The starting design is a nanobody that sits against the glutamine amidotransferase type-2 domain of the probable glutamine--fructose-6-phosphate aminotransferase of Acanthamoeba polyphaga mimivirus. Every verdict on binding here comes from scoring predicted structures, not from measurement.

Target: CGISACLNHTNNSAMTSVVNALTKLQNRGYDSAGICTTSNGKFNFVKSVSDDTNNAIHYIKNNPLANHHCSIAIGHTRWATHGEKTIENAHPHFDASGRFSLIHNGIIENYDQIKSMLVESQNYQFYGQTDTEVAVAYLSYLLSENKTWFDFNESLKGSWAIIALDKFNPEKLYFMRNGSPLIIGFNETNTKAMIVSELSGFDSDISQYCIVGDNDYGYITNN

Starting binder: EVQLVESGGGVVQPGGSLRLSCAASGFTIGSVAMYWYRQAAGIERELIATIRKGGSTEYVDSVKGRFTISRDNSENTMYLQMNSLRAEDTGLYYCARLTGGAGRLGYWGQGTLVTVSS

Structure prediction before any mutation:
């Protein structure tokens, strides 16, 4: 599985960087892929699954969104290890309010407990079969209950590398890490940031980087 | 029975103001997060604002600074004050409570129409 995200306000090429990174993060085909950006209070996204002819990244690269001018973008690739190879199981996942878009590598070990609580107490309807859909639903629930990103980070068990977009804070790339790789890189002028699961995902102009620590969370913005 | 009823929509000139109301019954309006959505013709409903259980508010950039959510617990009513209205604010406005309903559908009002035209 591969994670890519980019923030770049100087030339609005964040999506190009995300798509290029997804291509570089894997030498073989992917079962599913997705890209997403936010602008004007909306998410613009596309998801794909592989078929007998092409891998999922091929279909992403040929979608007009892959060349969309935007300052913030996220993308994900996965090999289906659990659940079916379907659009519903491809990342990103969205919460019911439509506020958040979230991508994830790792395994959230307590997702069944969280899912049961959301279904039983909140009548939440899930479209996919992934722990990631449970995670974004839970994030939205906690924030609606006047809890925080700290409470979200403290509630999960297992391993994760998480990136999220928030319609109400469209200039911020949110991240959380525990166990799964996540690396933040900047160009020399600090006008461009990328977050990737592997160093090979960075564009060539990324000149410095740091590894996100376990149990760390926060956001990047263009200030 | 949970019900939400929007009112206060109307026709207004660009630059004008309107105050929308969302009257709730069947629950206490401050006990859950509440949301405002709008829907222009031919477009899906779009989330524009929320008020959390604790009273803090958040807005999408296109309305930030112009729209303000408030609530009155004694009237069990949430409000959306809309100032500096623009033509692109034209649409059907919904309030919503997304918890305790039929999953992602939640509880929704019928909507109130806002038309911004000269």
């Amino acid at each position: 599985c591969g994670i890519s995200a980019c923030l770049n306000h100087t030339n609005n090429s964040a999506m190009t960087s995300v798509v290029n990174a997804l291509t570089k993060l894997q030498n073989r085909g992917y079962d599913s892929a997705g890209i997403c950006t936010t602008s004007n209070g909306k998410f613009n996204f596309v998801k794909s699954v592989s078929d007998d002819t092409n891998n999922a990244i091929h279909y992403i690269k040929n979608n007009p969104l892959a060349n969309h001018h935007c300052s913030i973008a996220i993308g994900h690739t996965r090999w289906a290890t659990h659940g079916e190879k379907t659009i519903e199981n491809a990342h990103p996942h969205f919460d019911a309010s439509g506020r958040f878009s979230l991508i994830h590598n790792g395994i959230i070990e307590n997702y069944d407990q969280i899912k049961s609580m959301l279904v039983e107490s909140q009548n939440y309807q899930f479209y996919g079969q992934t722990d990631t859909e449970v995670a974004v639903a839970y994030l939205s629930y906690l924030l609606s209950e006047n809890k925080t990103w700290f409470d979200f980070n403290e509630s999960l068990k297992g391993s994760w590398a998480i990136i999220a977009l928030d319609k109400f804070n469209p200039e911020k790339l949110y991240f959380m890490r525990n166990g799964s790789p996540l690396i933040i890189g900047f160009n020399e002028t600090n006008t461009k940031a990328m977050i990737v699961s592997e160093l090979s995902g960075f564009d060539s102009d990324i000149s410095q980087y740091c590894i996100v620590g376990d149990n760390d969370y926060g956001y990047i913005t263009n200030n | 029975e949970v019900q939400l009823v929007e009112s206060g929509g109307g026709v207004v000139q660009p630059g004008g103001s309107l105050r929308l109301s969302c009257a709730a019954s069947g629950f206490t309006i401050g006990s859950v997060a509440m949301y405002w959505y709008r829907q222009a013709a031919g477009i899906e409903r779009e989330l524009i604002a929320t008020i959390r259980k604790g009273g803090s508010t958040e807005y999408v950039d296109s309305v930030k600074g112009r729209f303000t959510i408030s609530r009155d617990n004694s009237e069990n009513t949430m409000y959306l004050q809309m100032n500096s209205l623009r033509a692109e604010d034209t649409g059907l406005y919904y309030c919503a409570r997304l918890t305790g309903g039929a999953g992602r559908l939640g509880y929704w009002g019928q909507g109130t129409l806002v038309t911004v035209s000269s």

Numbering is sequential along each chain, not by an antibody scheme. The binder's Y35, Y37 and L98 meet target S97, while its L47, T50, E58 and V60 gather around target F168. In CDR2, K53 pairs with target E145, and CDR3 reaches target Q122 and Y127. Each round alters the working design, the best binder so far.

## Round 1: CDR3

G100 grazes target Q122 and N123, G101 has no steady partner, and R104 rests on target Y127. What does G100->Y + G101->V + R104->K do?

Result: The variant ranks far worse, and the model cannot place it reliably. Losing flexible glycines may distort the loop, but no substitution is isolated.

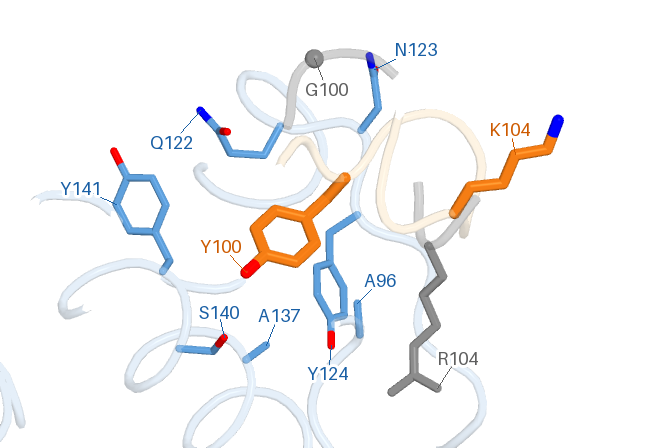
G100->Y and R104->K overlaid on the earlier pose near target Q122, N123 and Y124, with old side chains gray, new ones orange and target residues blue. The close-ups each come from a single predicted structure, whose polar contacts are dashed; the description keeps to bonds found in a majority of the models.

## Round 2: Positions 98, 100 and 101

L98 lies against target S97, while the nearby glycines contribute little contact. How does L98->F + G100->L + G101->I fare?

Result: The calculation strongly disfavors it, again without a dependable pose. The added bulk may not fit this loop.

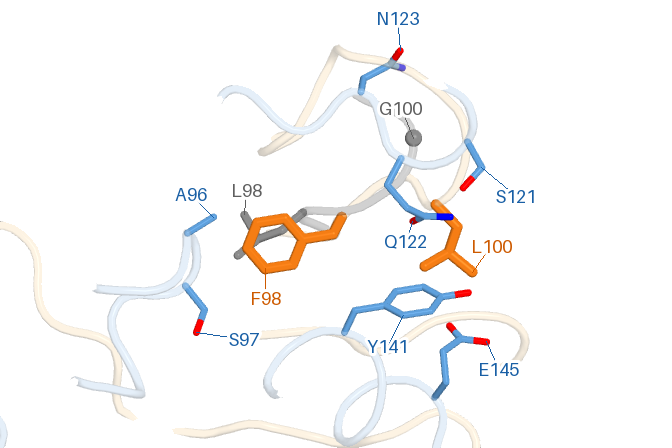
L98->F and G100->L overlaid on the earlier pose near target S97, Q122 and N123.

## Round 3: Arginine 52

In CDR2, R52 sits near another positive charge, target R99. What follows from R52->N?

Result: By the model, this variant is far more likely to bind, and it becomes the working design. N52 fits against target S144 and hydrogen-bonds to target N146 and the L143 backbone. Relieved repulsion and new polar contacts probably outweigh the loss of E58's salt bridge to target R99.

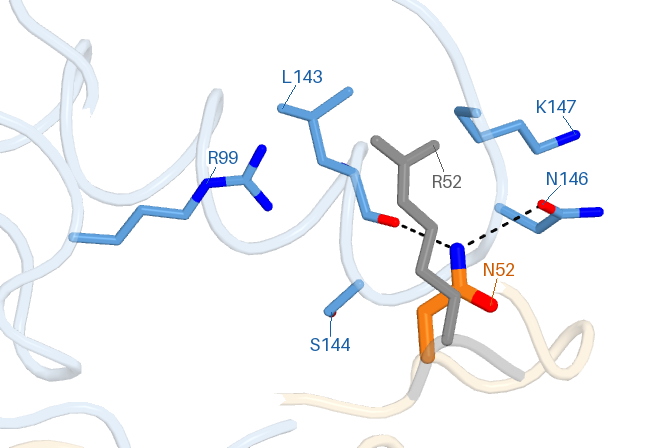
R52->N with target R99, L143, S144 and N146.

## Round 4: Tyrosine 35

Y35, in CDR1, leans on target S97. Does removing its hydroxyl with Y35->F matter?

Result: It ranks worse. The ring still meets target S97, so the local contacts offer no explanation. Elsewhere, framework E46 loses touch with target K42.

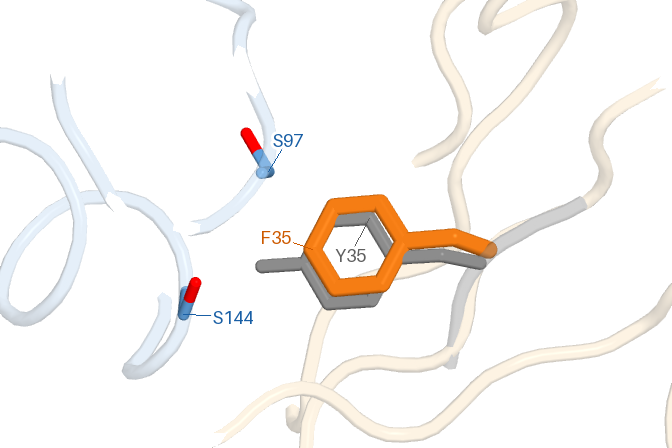
Y35->F beside target S97 and S144.

## Round 5: Glutamate 58

E58, in CDR2, lies against target F168. What happens with the hydrophobic substitution E58->L?

Result: The ranking is about the same, and E58 stays. Leucine keeps the contact, which apparently needs no charge. E46 again leaves target K42, so that loss alone seems a poor explanation for any drop.

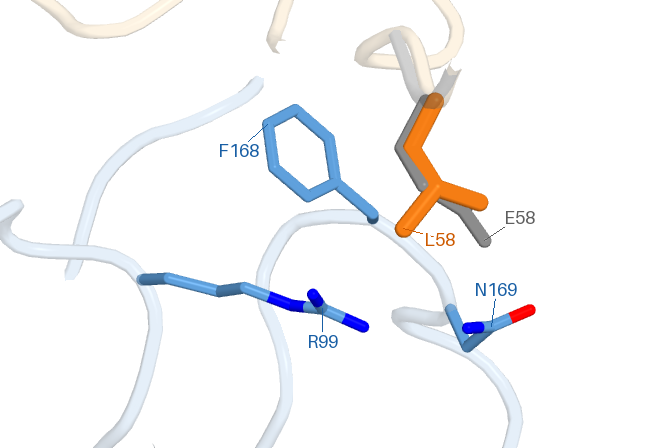
E58->L near target R99 and F168.

## Round 6: Positions 53 and 101

K53 forms a salt bridge with target E145 and a backbone hydrogen bond with target S144. G101 bonds backbone to backbone with target Q125. How does K53->G + G101->T compare?

Result: The pair is strongly disfavored by the calculation. G53 keeps the backbone bond but loses the salt bridge, while T101 touches target Q125 without the hydrogen bond. Either loss could be responsible.

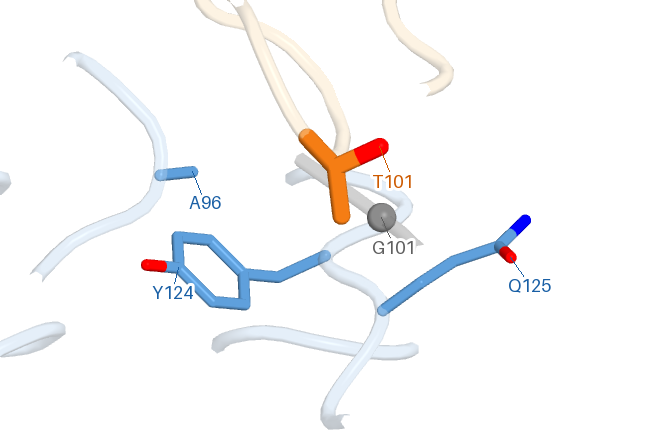
G101->T near target Y124 and Q125.

## Round 7: Positions 52 and 59

N52 bonds to target L143 and N146, while Y59, also in CDR2, only brushes target F168. What comes of N52->S + Y59->R?

Result: Binding becomes far less likely, by the model. S52 retains target S144 and N146 but misses the L143 backbone, and R59 stays peripheral. Serine may be too short, though the new charge could also hurt.

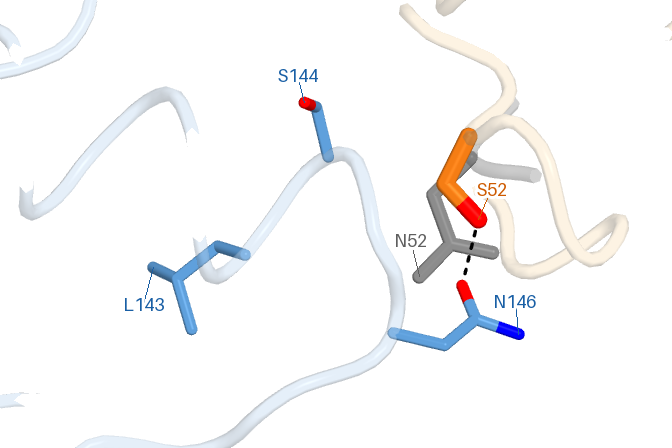
N52->S with target L143, S144 and N146.

## Round 8: Asparagine 52

With N52 spanning target L143, S144 and N146, what does N52->T do alone?

Result: This variant ranks worse. Threonine keeps the contacts with target S144 and N146, and binder S56 gains a hydrogen bond to the latter. As with serine, the missing bond to target L143 is the likely cost.

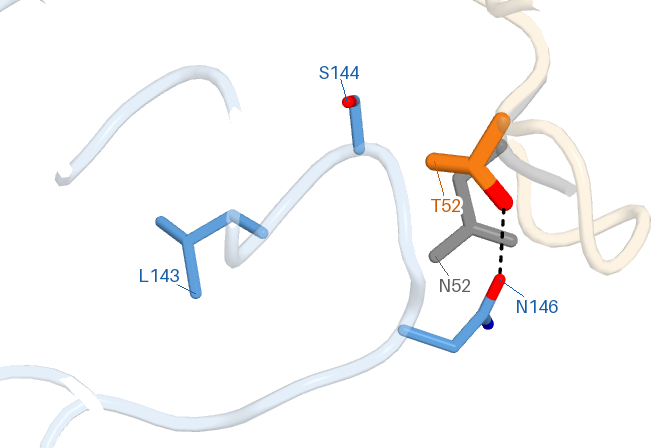
N52->T with target L143, S144 and N146.

## Round 9: Glycine 100

G100 now skims target A96, Y124 and Q125. How is G100->Y received on its own?

Result: The calculation disfavors it, although tyrosine lies against target Q122, N123 and Y124. Glycine's backbone freedom may be worth more than the added contact.

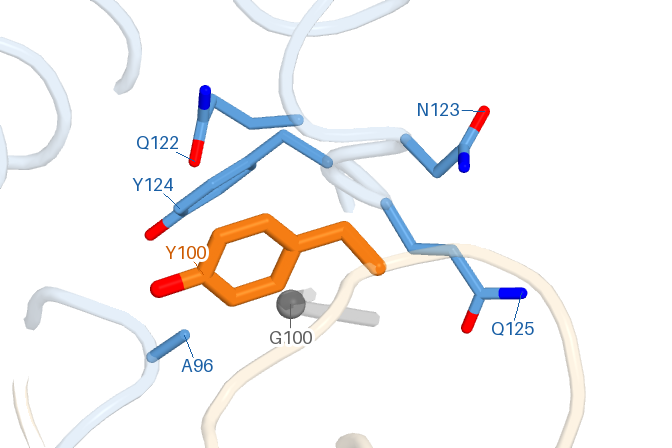
G100->Y near target Q122, N123 and Y124.

## Round 10: Positions 58, 99 and 101

E58 touches target F168, while T99 and G101 make backbone hydrogen bonds to target Y124 and Q125, respectively. What about E58->D + T99->F + G101->I?

Result: The combination ranks better and is carried forward. D58 keeps target F168 and forms a salt bridge with target R99. F99 nestles among target Y124, S140, Y141 and S144, while I101 makes little contact. The old backbone bonds give way to one between G100 and target Q122. Aromatic packing and charge pairing may both help, but neither is isolated.

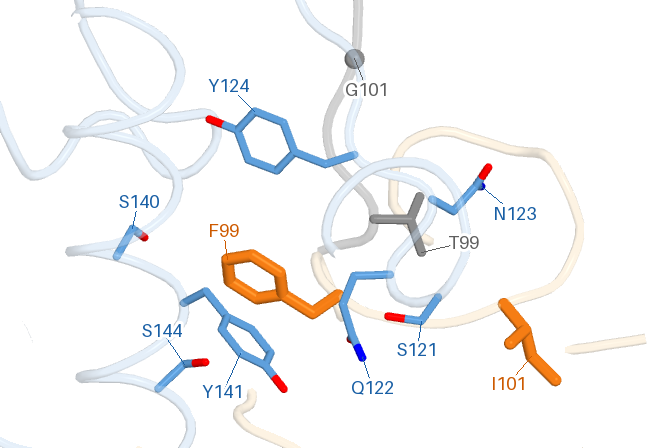
T99->F and G101->I near target N123, Y124, S140 and Y141.

## Round 11: Positions 99 and 101

F99 sits by target Y124 and Y141, and I101 grazes target S121 and N123. Where does F99->W + I101->G rank?

Result: It is favored by the calculation and becomes the working design. W99 keeps phenylalanine's partners and adds target Q122, while G101 remains marginal. Some contacts elsewhere lapse, including V60 with target G41. The larger ring, restored flexibility or both could explain the gain.

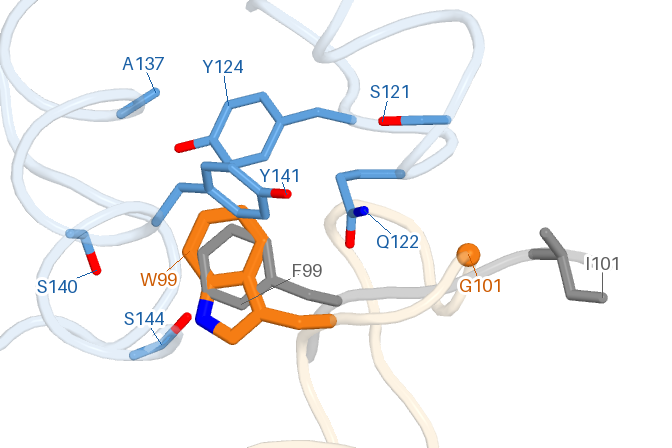
F99->W and I101->G near target Q122, Y124, S140 and Y141.

## Round 12: Glycine 54

G54, in CDR2, scarcely reaches target N146. What is the effect of G54->N?

Result: The model finds it less likely to bind. N54 gains a backbone hydrogen bond to target N146, but N52 loses its bonds to target L143 and N146 and its contact with target S144. The newcomer seems to displace a more useful neighbor.

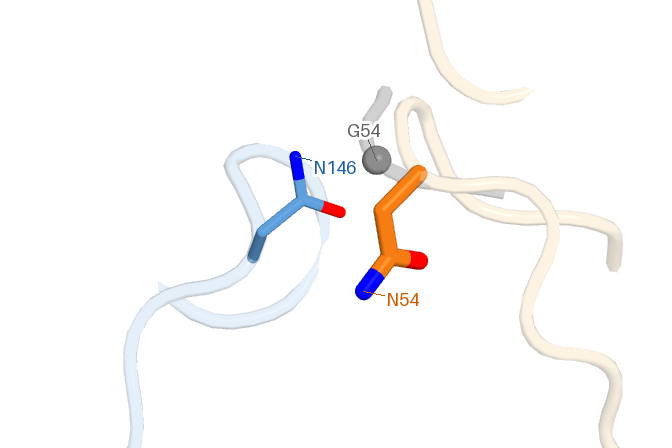
G54->N beside target N146.

## Round 13: Glycine 101

G101 lies at the fringe of target S121, Q122 and N123. How does G101->L fare?

Result: It ranks worse, despite leucine settling against target S121. This position probably benefits more from flexibility than from hydrophobic contact.

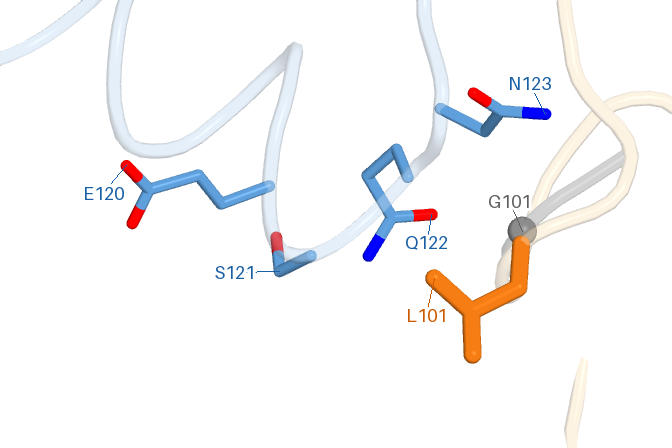
G101->L near target S121, Q122 and N123.

## Round 14: Positions 53, 103 and 104

K53 pairs with target E145, and G103 bonds to the backbone of target Q122. R104 now hydrogen-bonds to target Y124 and Q125, rests on target Y127 and pairs with target E133. What does K53->Q + G103->F + R104->Q do?

Result: The calculation disfavors the set. Q53 holds its backbone bond to target S144 but loses the salt bridge, while F103 and Q104 hardly engage the target. Lost charge pairing and a shifted loop are both plausible causes.

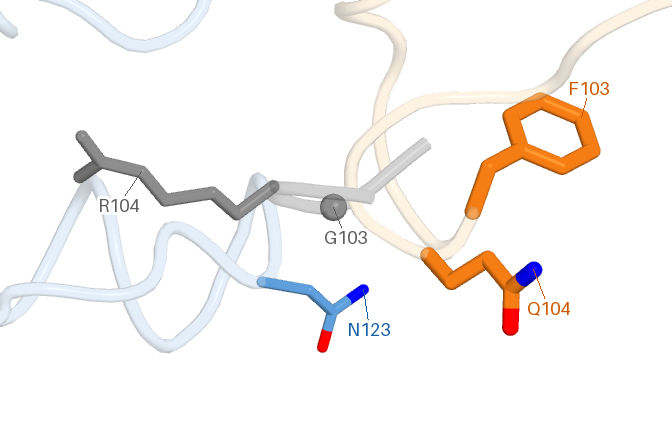
G103->F and R104->Q near target N123, with the old binder overlaid on the new pose.

## What the predictions favor

The best design is that of round 11. It carries R52->N + E58->D + T99->W and ranks far better than the start.

Final binder: EVQLVESGGGVVQPGGSLRLSCAASGFTIGSVAMYWYRQAAGIERELIATINKGGSTDYVDSVKGRFTISRDNSENTMYLQMNSLRAEDTGLYYCARLWGGAGRLGYWGQGTLVTVSS

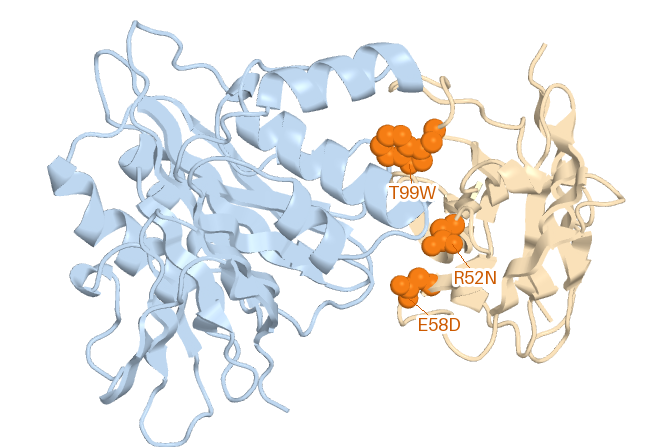
The final complex, with the target pale blue, the binder pale orange and side chains that differ from the start as orange spheres.

The clearest predicted preference is asparagine at binder position 52, bridging target N146 and the L143 backbone. The favored designs also put a large aromatic at 99, against target Y124 and Y141, and match D58, K53 and R104 to target R99, E145 and E133, respectively, though that evidence comes from combined substitutions. Y35 and Y37 support the interface at target S97, as L47, T50 and V60 do at target F168.

The predictions favor keeping glycine at 54, 100 and 101, where larger side chains tested alone add contacts yet rank worse. They also argue against removing the hydroxyl of Y35, and against arginine or a short hydroxyl side chain at 52.